# Side-chain swaps in an antibody Fv against a thioesterase domain-containing protein

The surface covered by this antibody Fv was a patch of strands, loops and helix residues on a thioesterase domain-containing protein from Eubacteriales. It mixed exposed hydrophobic side chains with polar and charged ones. All structures and binding changes described here were predicted by a computational model, not observed in experiments.

Target sequence: MDIYEKIKESRNTTNPFCKRLGIWVEELREGYARVTKTVGPEDLNPVGVPHGGVYFSMADTASGSAMASHGYLAVTVNANYNFLRSAQLGDVLTAEAQESKHGRTLSFFDVRITNQDGTLLGTGIFTFYRLDRKIEI

Starting design: VH: QVQLVQSGAEVKKPGASVKVSCKAFGYTSTRHTIHWVRQAPGQGLEWVGWIYPELGITNYAQKFQGRVTMTRDTSISTAYMELSRLRSDDTAVYYCAREVQMPGGVYVLGYWGQGTMVTVSS VL: DIQMTQSPSSVSASVGDRVTIACRASQSIIKYLNWYQQRPGKAPQLLIYAATSLHSGVPSRFSGSGSGTDFTLTINSLQPEDFATYYCQQYFSGRRTFGGGTKLEIK

A model of the two together, with the target as the first chain:
Amino acid sequence: MDIYEKIKESRNTTNPFCKRLGIWVEELREGYARVTKTVGPEDLNPVGVPHGGVYFSMADTASGSAMASHGYLAVTVNANYNFLRSAQLGDVLTAEAQESKHGRTLSFFDVRITNQDGTLLGTGIFTFYRLDRKIEI
Amino acid sequence: QVQLVQSGAEVKKPGASVKVSCKAFGYTSTRHTIHWVRQAPGQGLEWVGWIYPELGITNYAQKFQGRVTMTRDTSISTAYMELSRLRSDDTAVYYCAREVQMPGGVYVLGYWGQGTMVTVSS
Amino acid sequence: DIQMTQSPSSVSASVGDRVTIACRASQSIIKYLNWYQQRPGKAPQLLIYAATSLHSGVPSRFSGSGSGTDFTLTINSLQPEDFATYYCQQYFSGRRTFGGGTKLEIK
């Protein structure tokens, strides 16, 4: 099992928050990750669309997974997300994070969230600070 | 423990409407999506749509848009499917099924009603 | 709506045989595919979810594989109770669709 598959497996088995939300890392490679989630009843706000936190949580998970591809622990230090279009109950959402800049200490990721039809739901930029501790895998 | 009990068989003439009920037992019925799936004699499964009873949100297969209405009465834990302007090719067994979340945030049709035969004949 | 194409529409096989059933989606559905078994006169029952995961209580002779657009259900060493109709079903979109079904008959 290559290093990226090991990191992906670890992220899918050791994250209680993502497990509760049903966020799954589908692909992880250097500077890139893709995650998916189905919008279920427990994700809805009172008007029947996903809570804004769903998109942000997926964006953070995708970019954090892409950051983890470098083999070090890291923390989010800045993030933004633009809410462009709402998803619906039953949609399958995909968040993709692509590294735009890999610095010595900070790394920057462009994030996009789409639905099952490829419709763009939102965009964001997430910034991570690398810690001086390797991921144990 | 979880059980879905459907209304009895119906015989209808072309052009009429039918309303099938699905009463839920053994869980909080308003916060689980109820699907409707039909099967014509000797044919495959055909998804009709779903309703989320808590909020009354529905989603219908394109083929049934304009002819199907899904409703609920949360006070009696019952979902309904009404199909109008019936044709002979609407003759089928109509199932209700409750959506279940599996590990990893995956959704399946885990509990099925016994089915309701709707016969449309002149 | 996402089209699901199953093949073959029917297959004849003997107890002990290995059978493979195919399901193709009109677009990528990643892993969002379920397999159901329907015995004559009964409601469908879940076999496999997320393309590859065995539902609780399903015998290990059943397996699912594939991702994207092409998926396979395999039954190793057929048993008498396995003669039924099998359906794939996508849940990648809010509007579900079933494959046309594959009837597995005793030879």

Numbering is sequential along each chain. Binder residues carry VH or VL, and all others belong to the target.

At the start, VH W50 and VH Y52 met target L89, while VH Y107 lay over T38 and G40. The light chain covered W24, E26, T36, V92 and Q116. Each candidate was built from and compared with the current lead, initially this design.

## VL Y32S

VL Y32S left predicted affinity about the same. The CDR-L1 tyrosine had hydrogen-bonded to target T36 and rested against T36 and V92, whereas serine only grazed V92. Those contacts were apparently dispensable, or offset as VH Y107 reached P41. The swap was not kept.

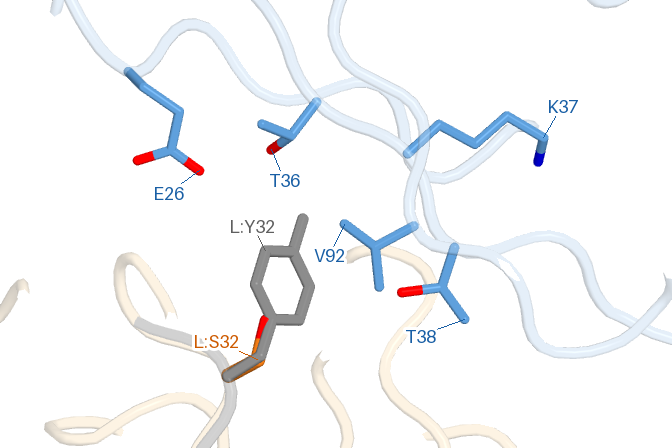
VL Y32S is shown near target T36 and V92, with the old side chain gray, the new one orange and target residues blue. In every panel, a dashed line is a polar contact in that particular model; a bond that most other predictions lack is treated as absent in the text.

## VH Y52R

VH Y52R was predicted to weaken binding greatly. The CDR-H2 tyrosine had nestled against target P41, L44 and L89, and with arginine the binder could not be placed reliably. A flexible, charged side chain probably suited this nonpolar cluster poorly.

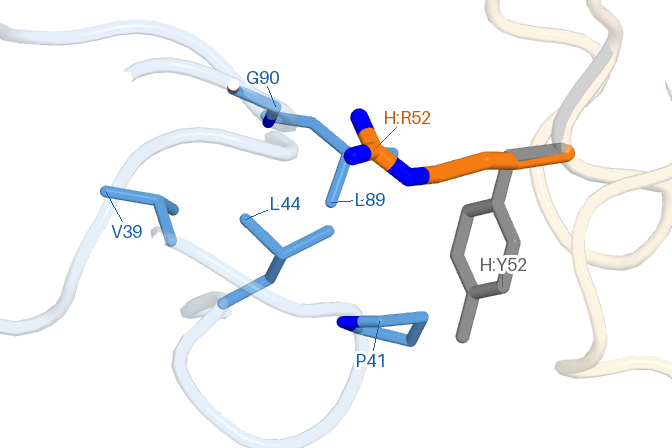
VH Y52R is overlaid on the earlier pose, beside target P41, L44 and L89.

## VL K31R

VL K31R gave a better predicted binder and became the current lead. Arginine preserved the lysine's contact with target W24 and salt bridge to E26, although a hydrogen bond to T36 disappeared. Its flat guanidinium group may have fitted better between an aromatic ring and a carboxylate.

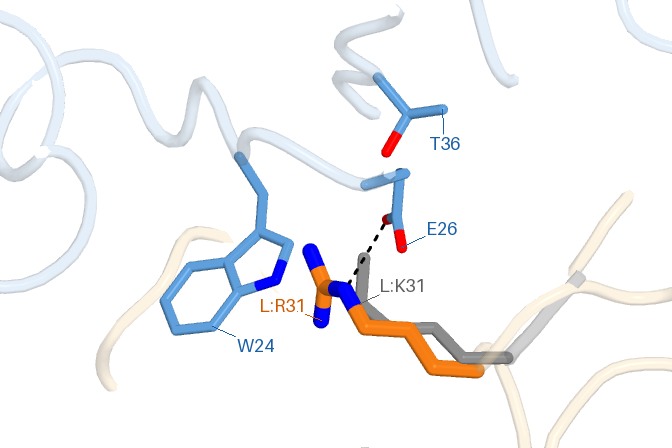
VL K31R appears with target W24, E26 and T36.

## VH Y107F, VL I30V and VL Y32W

Together, VH Y107F, VL I30V and VL Y32W were disfavored by the calculation. VH F107 still covered target T38 and G40, but the shorter VL V30 hardly reached E26. VL W32 stayed against T36 and V92, with its hydrogen bond going to T38 instead of T36. The loss could not be assigned to any one swap.

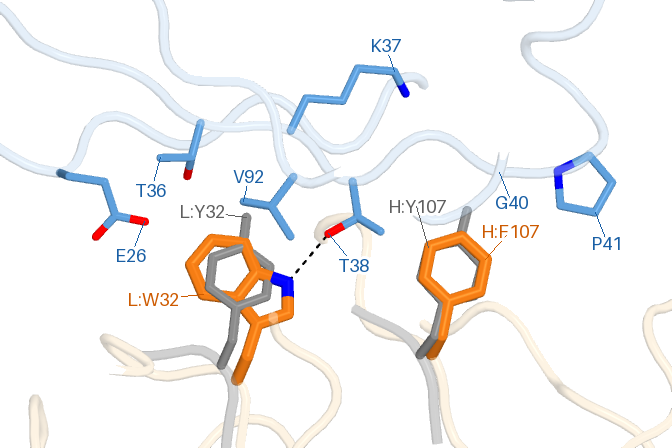
VL Y32W and VH Y107F are shown with target T36, T38, G40 and V92.

## VL R31Y

Predicted affinity was much lower with VL R31Y. Arginine had lain against target W24 and paired with E26, while the tyrosine variant had no trustworthy placement. Removing the positive charge was a plausible contributor.

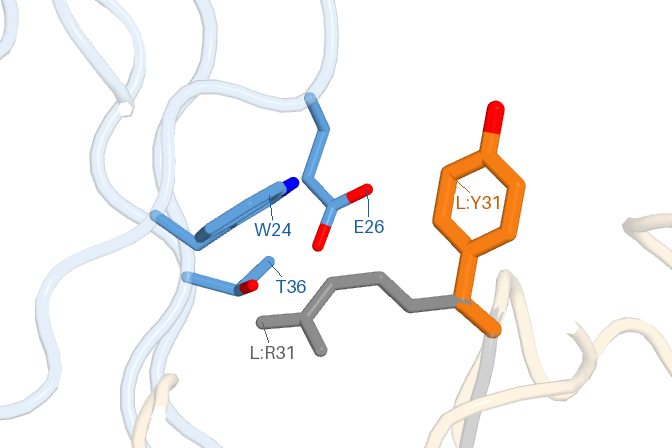
VL R31Y is superimposed on the earlier pose, near target W24, E26 and T36.

## VH I57Y, VH G105L and VL F92H

The candidate combining VH I57Y, VH G105L and VL F92H was about level by the score and was not retained. VH Y57 turned a glancing contact with target G48 into a hydrogen bond to its backbone and also reached L89. VH L105 met L21 and E42, where glycine had only brushed G22 and T38. However, VL H92 held V92 without reaching Q116, and VH Y107 traded T38 for P41 and E42. Gains and losses may have cancelled.

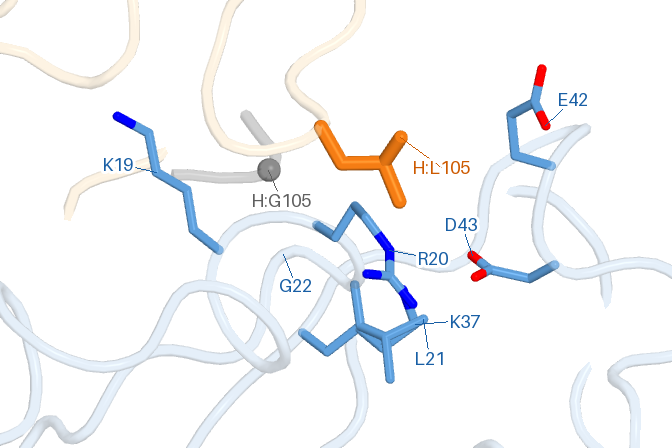
VH G105L is drawn with target L21, G22 and E42.

## VH Y52I, VH Y107L and VL Y32H

VH Y52I, VH Y107L and VL Y32H made a far poorer predicted binder. The tyrosines had covered the target's P41 cluster, T38 and T36, respectively, and without them the model found no dependable arrangement. Lost aromatic packing was a possible cause, though the individual effects could not be separated.

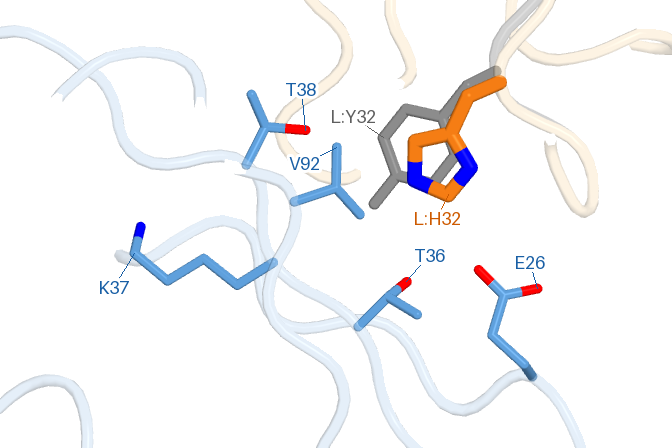
VL Y32H appears beside target T36, T38 and V92.

## VL F92Y

VL F92Y made no appreciable difference to predicted binding, so the current lead stood. Both rings at this CDR-L3 position leaned on target V92 and Q116, and the added hydroxyl found no hydrogen-bond partner on the target.

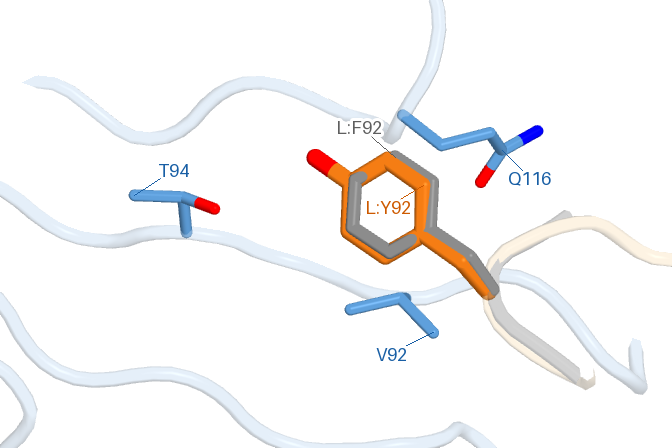
VL F92Y is shown with target V92, T94 and Q116.

## VH Y52F

VH Y52F was markedly inferior by the score. Phenylalanine kept target P41 and L44 but lost L89. The tyrosine's hydroxyl may have helped it span the cluster, but it had made no modelled hydrogen bond to the target, and the contacts only partly explained so large a drop.

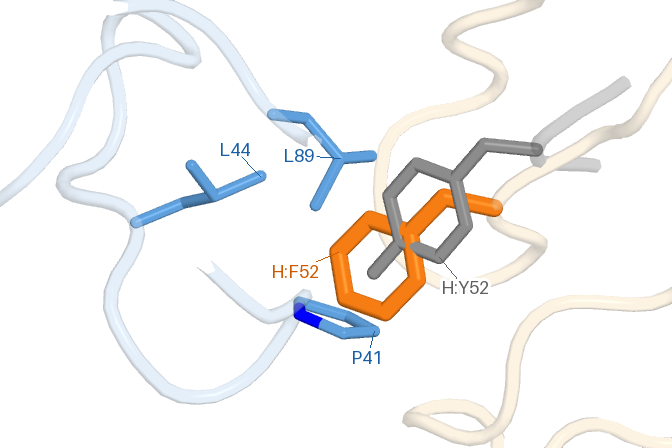
VH Y52F is drawn among target P41, L44 and L89.

## VL R31F

VL R31F was predicted to weaken binding. The ring preserved contact with target W24 but gave up the E26 salt bridge, and new hydrogen bonds from VH Q101 and VH Y107 to E42 did not compensate. Both aromatic replacements thus suggested a preference for positive charge here, although why tyrosine fared worse remained unclear.

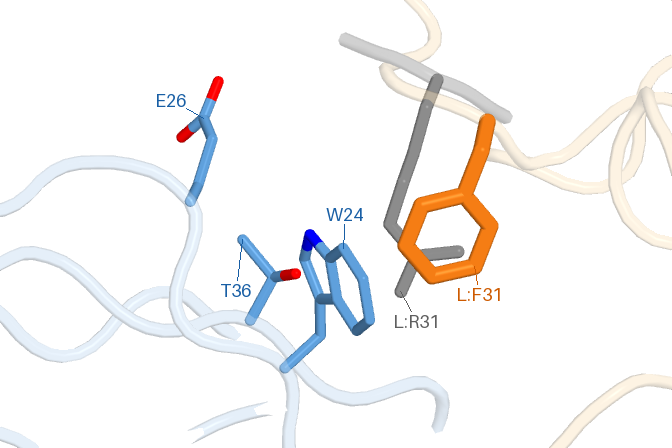
VL R31F appears next to target W24, E26 and T36.

## VL F92L

With VL F92L, predicted affinity was essentially unchanged, and phenylalanine stayed. Leucine reached the same target residues, V92 and Q116, suggesting that this position did not require an aromatic ring.

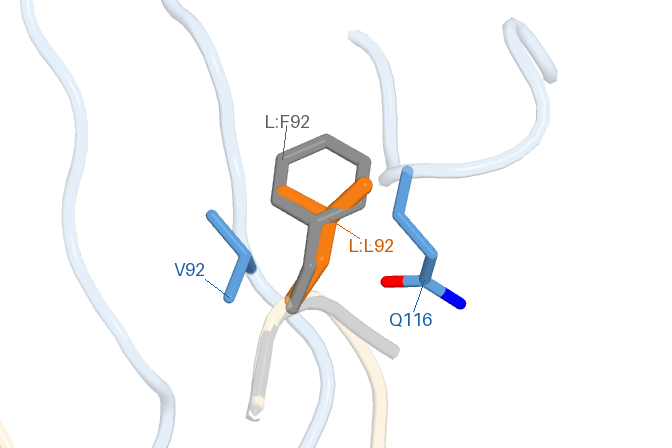
VL F92L is shown beside target V92 and Q116.

## VH Y52Q, VH L55I and VH G105N

The calculation strongly disfavored VH Y52Q, VH L55I and VH G105N together. Previously, VH L55 had skimmed target L44, P46 and G48, and VH G105 had skimmed G22 and T38. The new complex was too uncertain to interpret. Losing VH Y52 was a likely cause given its single swaps, but the other changes could have contributed.

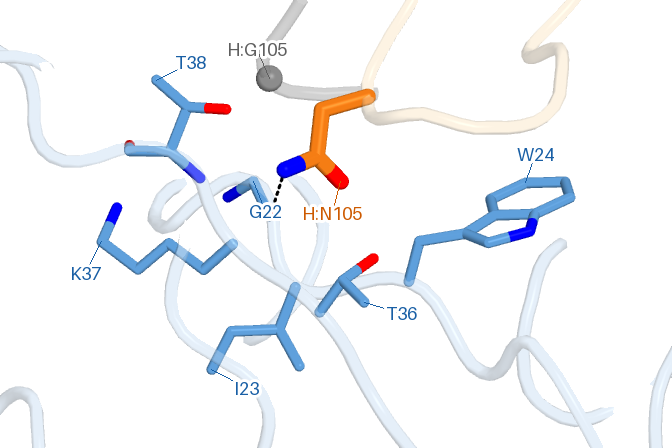
VH G105N is drawn near target G22, W24 and T38.

## VH Q101R

VH Q101R was predicted to strengthen binding and was carried forward. The CDR-H3 glutamine had made no consistent contact with the target. Arginine formed a salt bridge with E42 and a hydrogen bond to the R20 backbone, while VH Y107 also gained a hydrogen bond to E42. The extra reach and charge apparently outweighed any repulsion from nearby target K37.

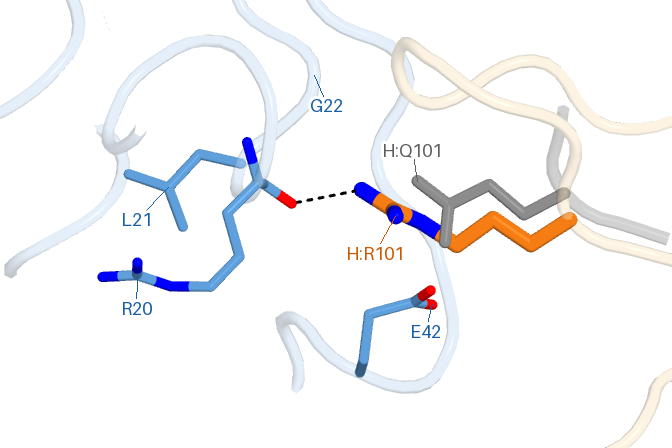
VH Q101R appears with target R20, L21, G22 and E42.

## VL Y91A, VL S93G and VL G94R

Predicted affinity was higher with VL Y91A, VL S93G and VL G94R, and all three entered the current lead. VL R94 kept the glycine's backbone hydrogen bond to target G90, lay along Q88, G90 and D91, and added a hydrogen bond to Q88 and a salt bridge to D91. VL G93 loosened the serine's contact with Q116, and VL A91, like the tyrosine before it, made only marginal contact. Elsewhere, VH R101 gained a hydrogen bond to the K19 backbone. The new arginine offered a plausible explanation, but no candidate isolated it.

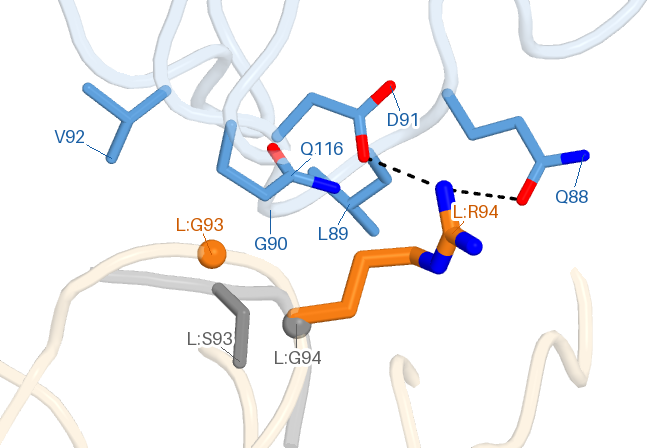
VL G94R and VL S93G are shown with target Q88, G90, D91 and Q116.

## VH Y52F, VH G104T and VL R94A

Combining VH Y52F, VH G104T and VL R94A sharply lowered predicted affinity, and no reliable complex emerged. Alanine could not supply the salt bridge to target D91, and threonine added bulk where glycine had grazed G22 and W24. Because VH Y52F had already been costly alone, this result did not establish the value of VL R94.

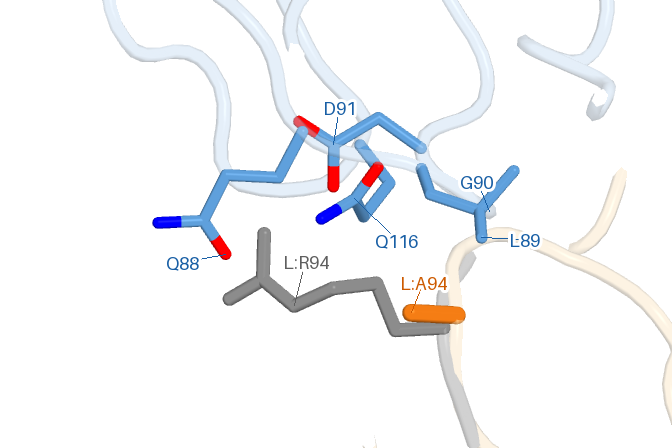
VL R94A is overlaid on the earlier pose, near target Q88, G90 and D91.

## VH Y52V

VH Y52V produced a much poorer predicted binder. The Fv adopted a different pose, with valine against target K19 instead of P41, L44 and L89. The small, branched side chain was probably unable to span the original cluster.

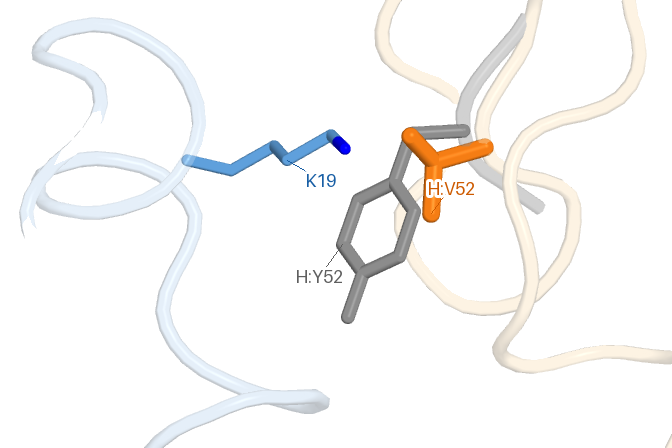
VH Y52V is shown near target K19, with the old binder superimposed on the new pose.

## The final design

The best design carried VH Q101R together with VL K31R, VL Y91A, VL S93G and VL G94R. It was far superior to the start by the score, and its interface was modelled with confidence.

Final sequence: VH: QVQLVQSGAEVKKPGASVKVSCKAFGYTSTRHTIHWVRQAPGQGLEWVGWIYPELGITNYAQKFQGRVTMTRDTSISTAYMELSRLRSDDTAVYYCAREVRMPGGVYVLGYWGQGTMVTVSS VL: DIQMTQSPSSVSASVGDRVTIACRASQSIIRYLNWYQQRPGKAPQLLIYAATSLHSGVPSRFSGSGSGTDFTLTINSLQPEDFATYYCQQAFGRRRTFGGGTKLEIK

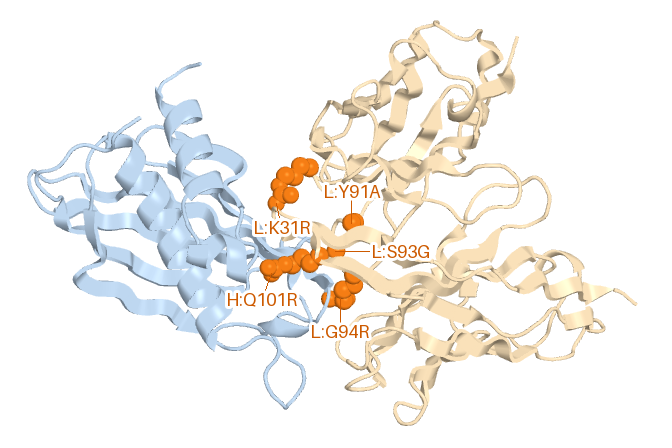
The whole final complex is shown with the target pale blue, the binder pale orange and side chains that differ from the start as orange spheres.

## What this target wants from a binder

The predictions most clearly favored tyrosine at VH 52, against target P41, L44 and L89, with VH W50 also meeting L89. Every candidate that replaced this tyrosine fared far worse, even with phenylalanine.

Around that hydrophobic contact, they favored arginines facing the target's acidic residues: VL 31 at E26 and W24, VH 101 at E42 and the nearby helix backbone, and VL 94 at D91 and Q88. The first two were supported by single swaps, the third only in company with small residues at VL 91 and VL 93.

Other positions were more permissive. VL 92 accepted phenylalanine, tyrosine or leucine, and VL 32 tolerated serine. VH Y107 contacted target T38 and E42 but was never changed alone, so its requirements remained uncertain. The changes to avoid, by these predictions, were replacing VH Y52 and exchanging the positive charge at VL 31 for an aromatic ring.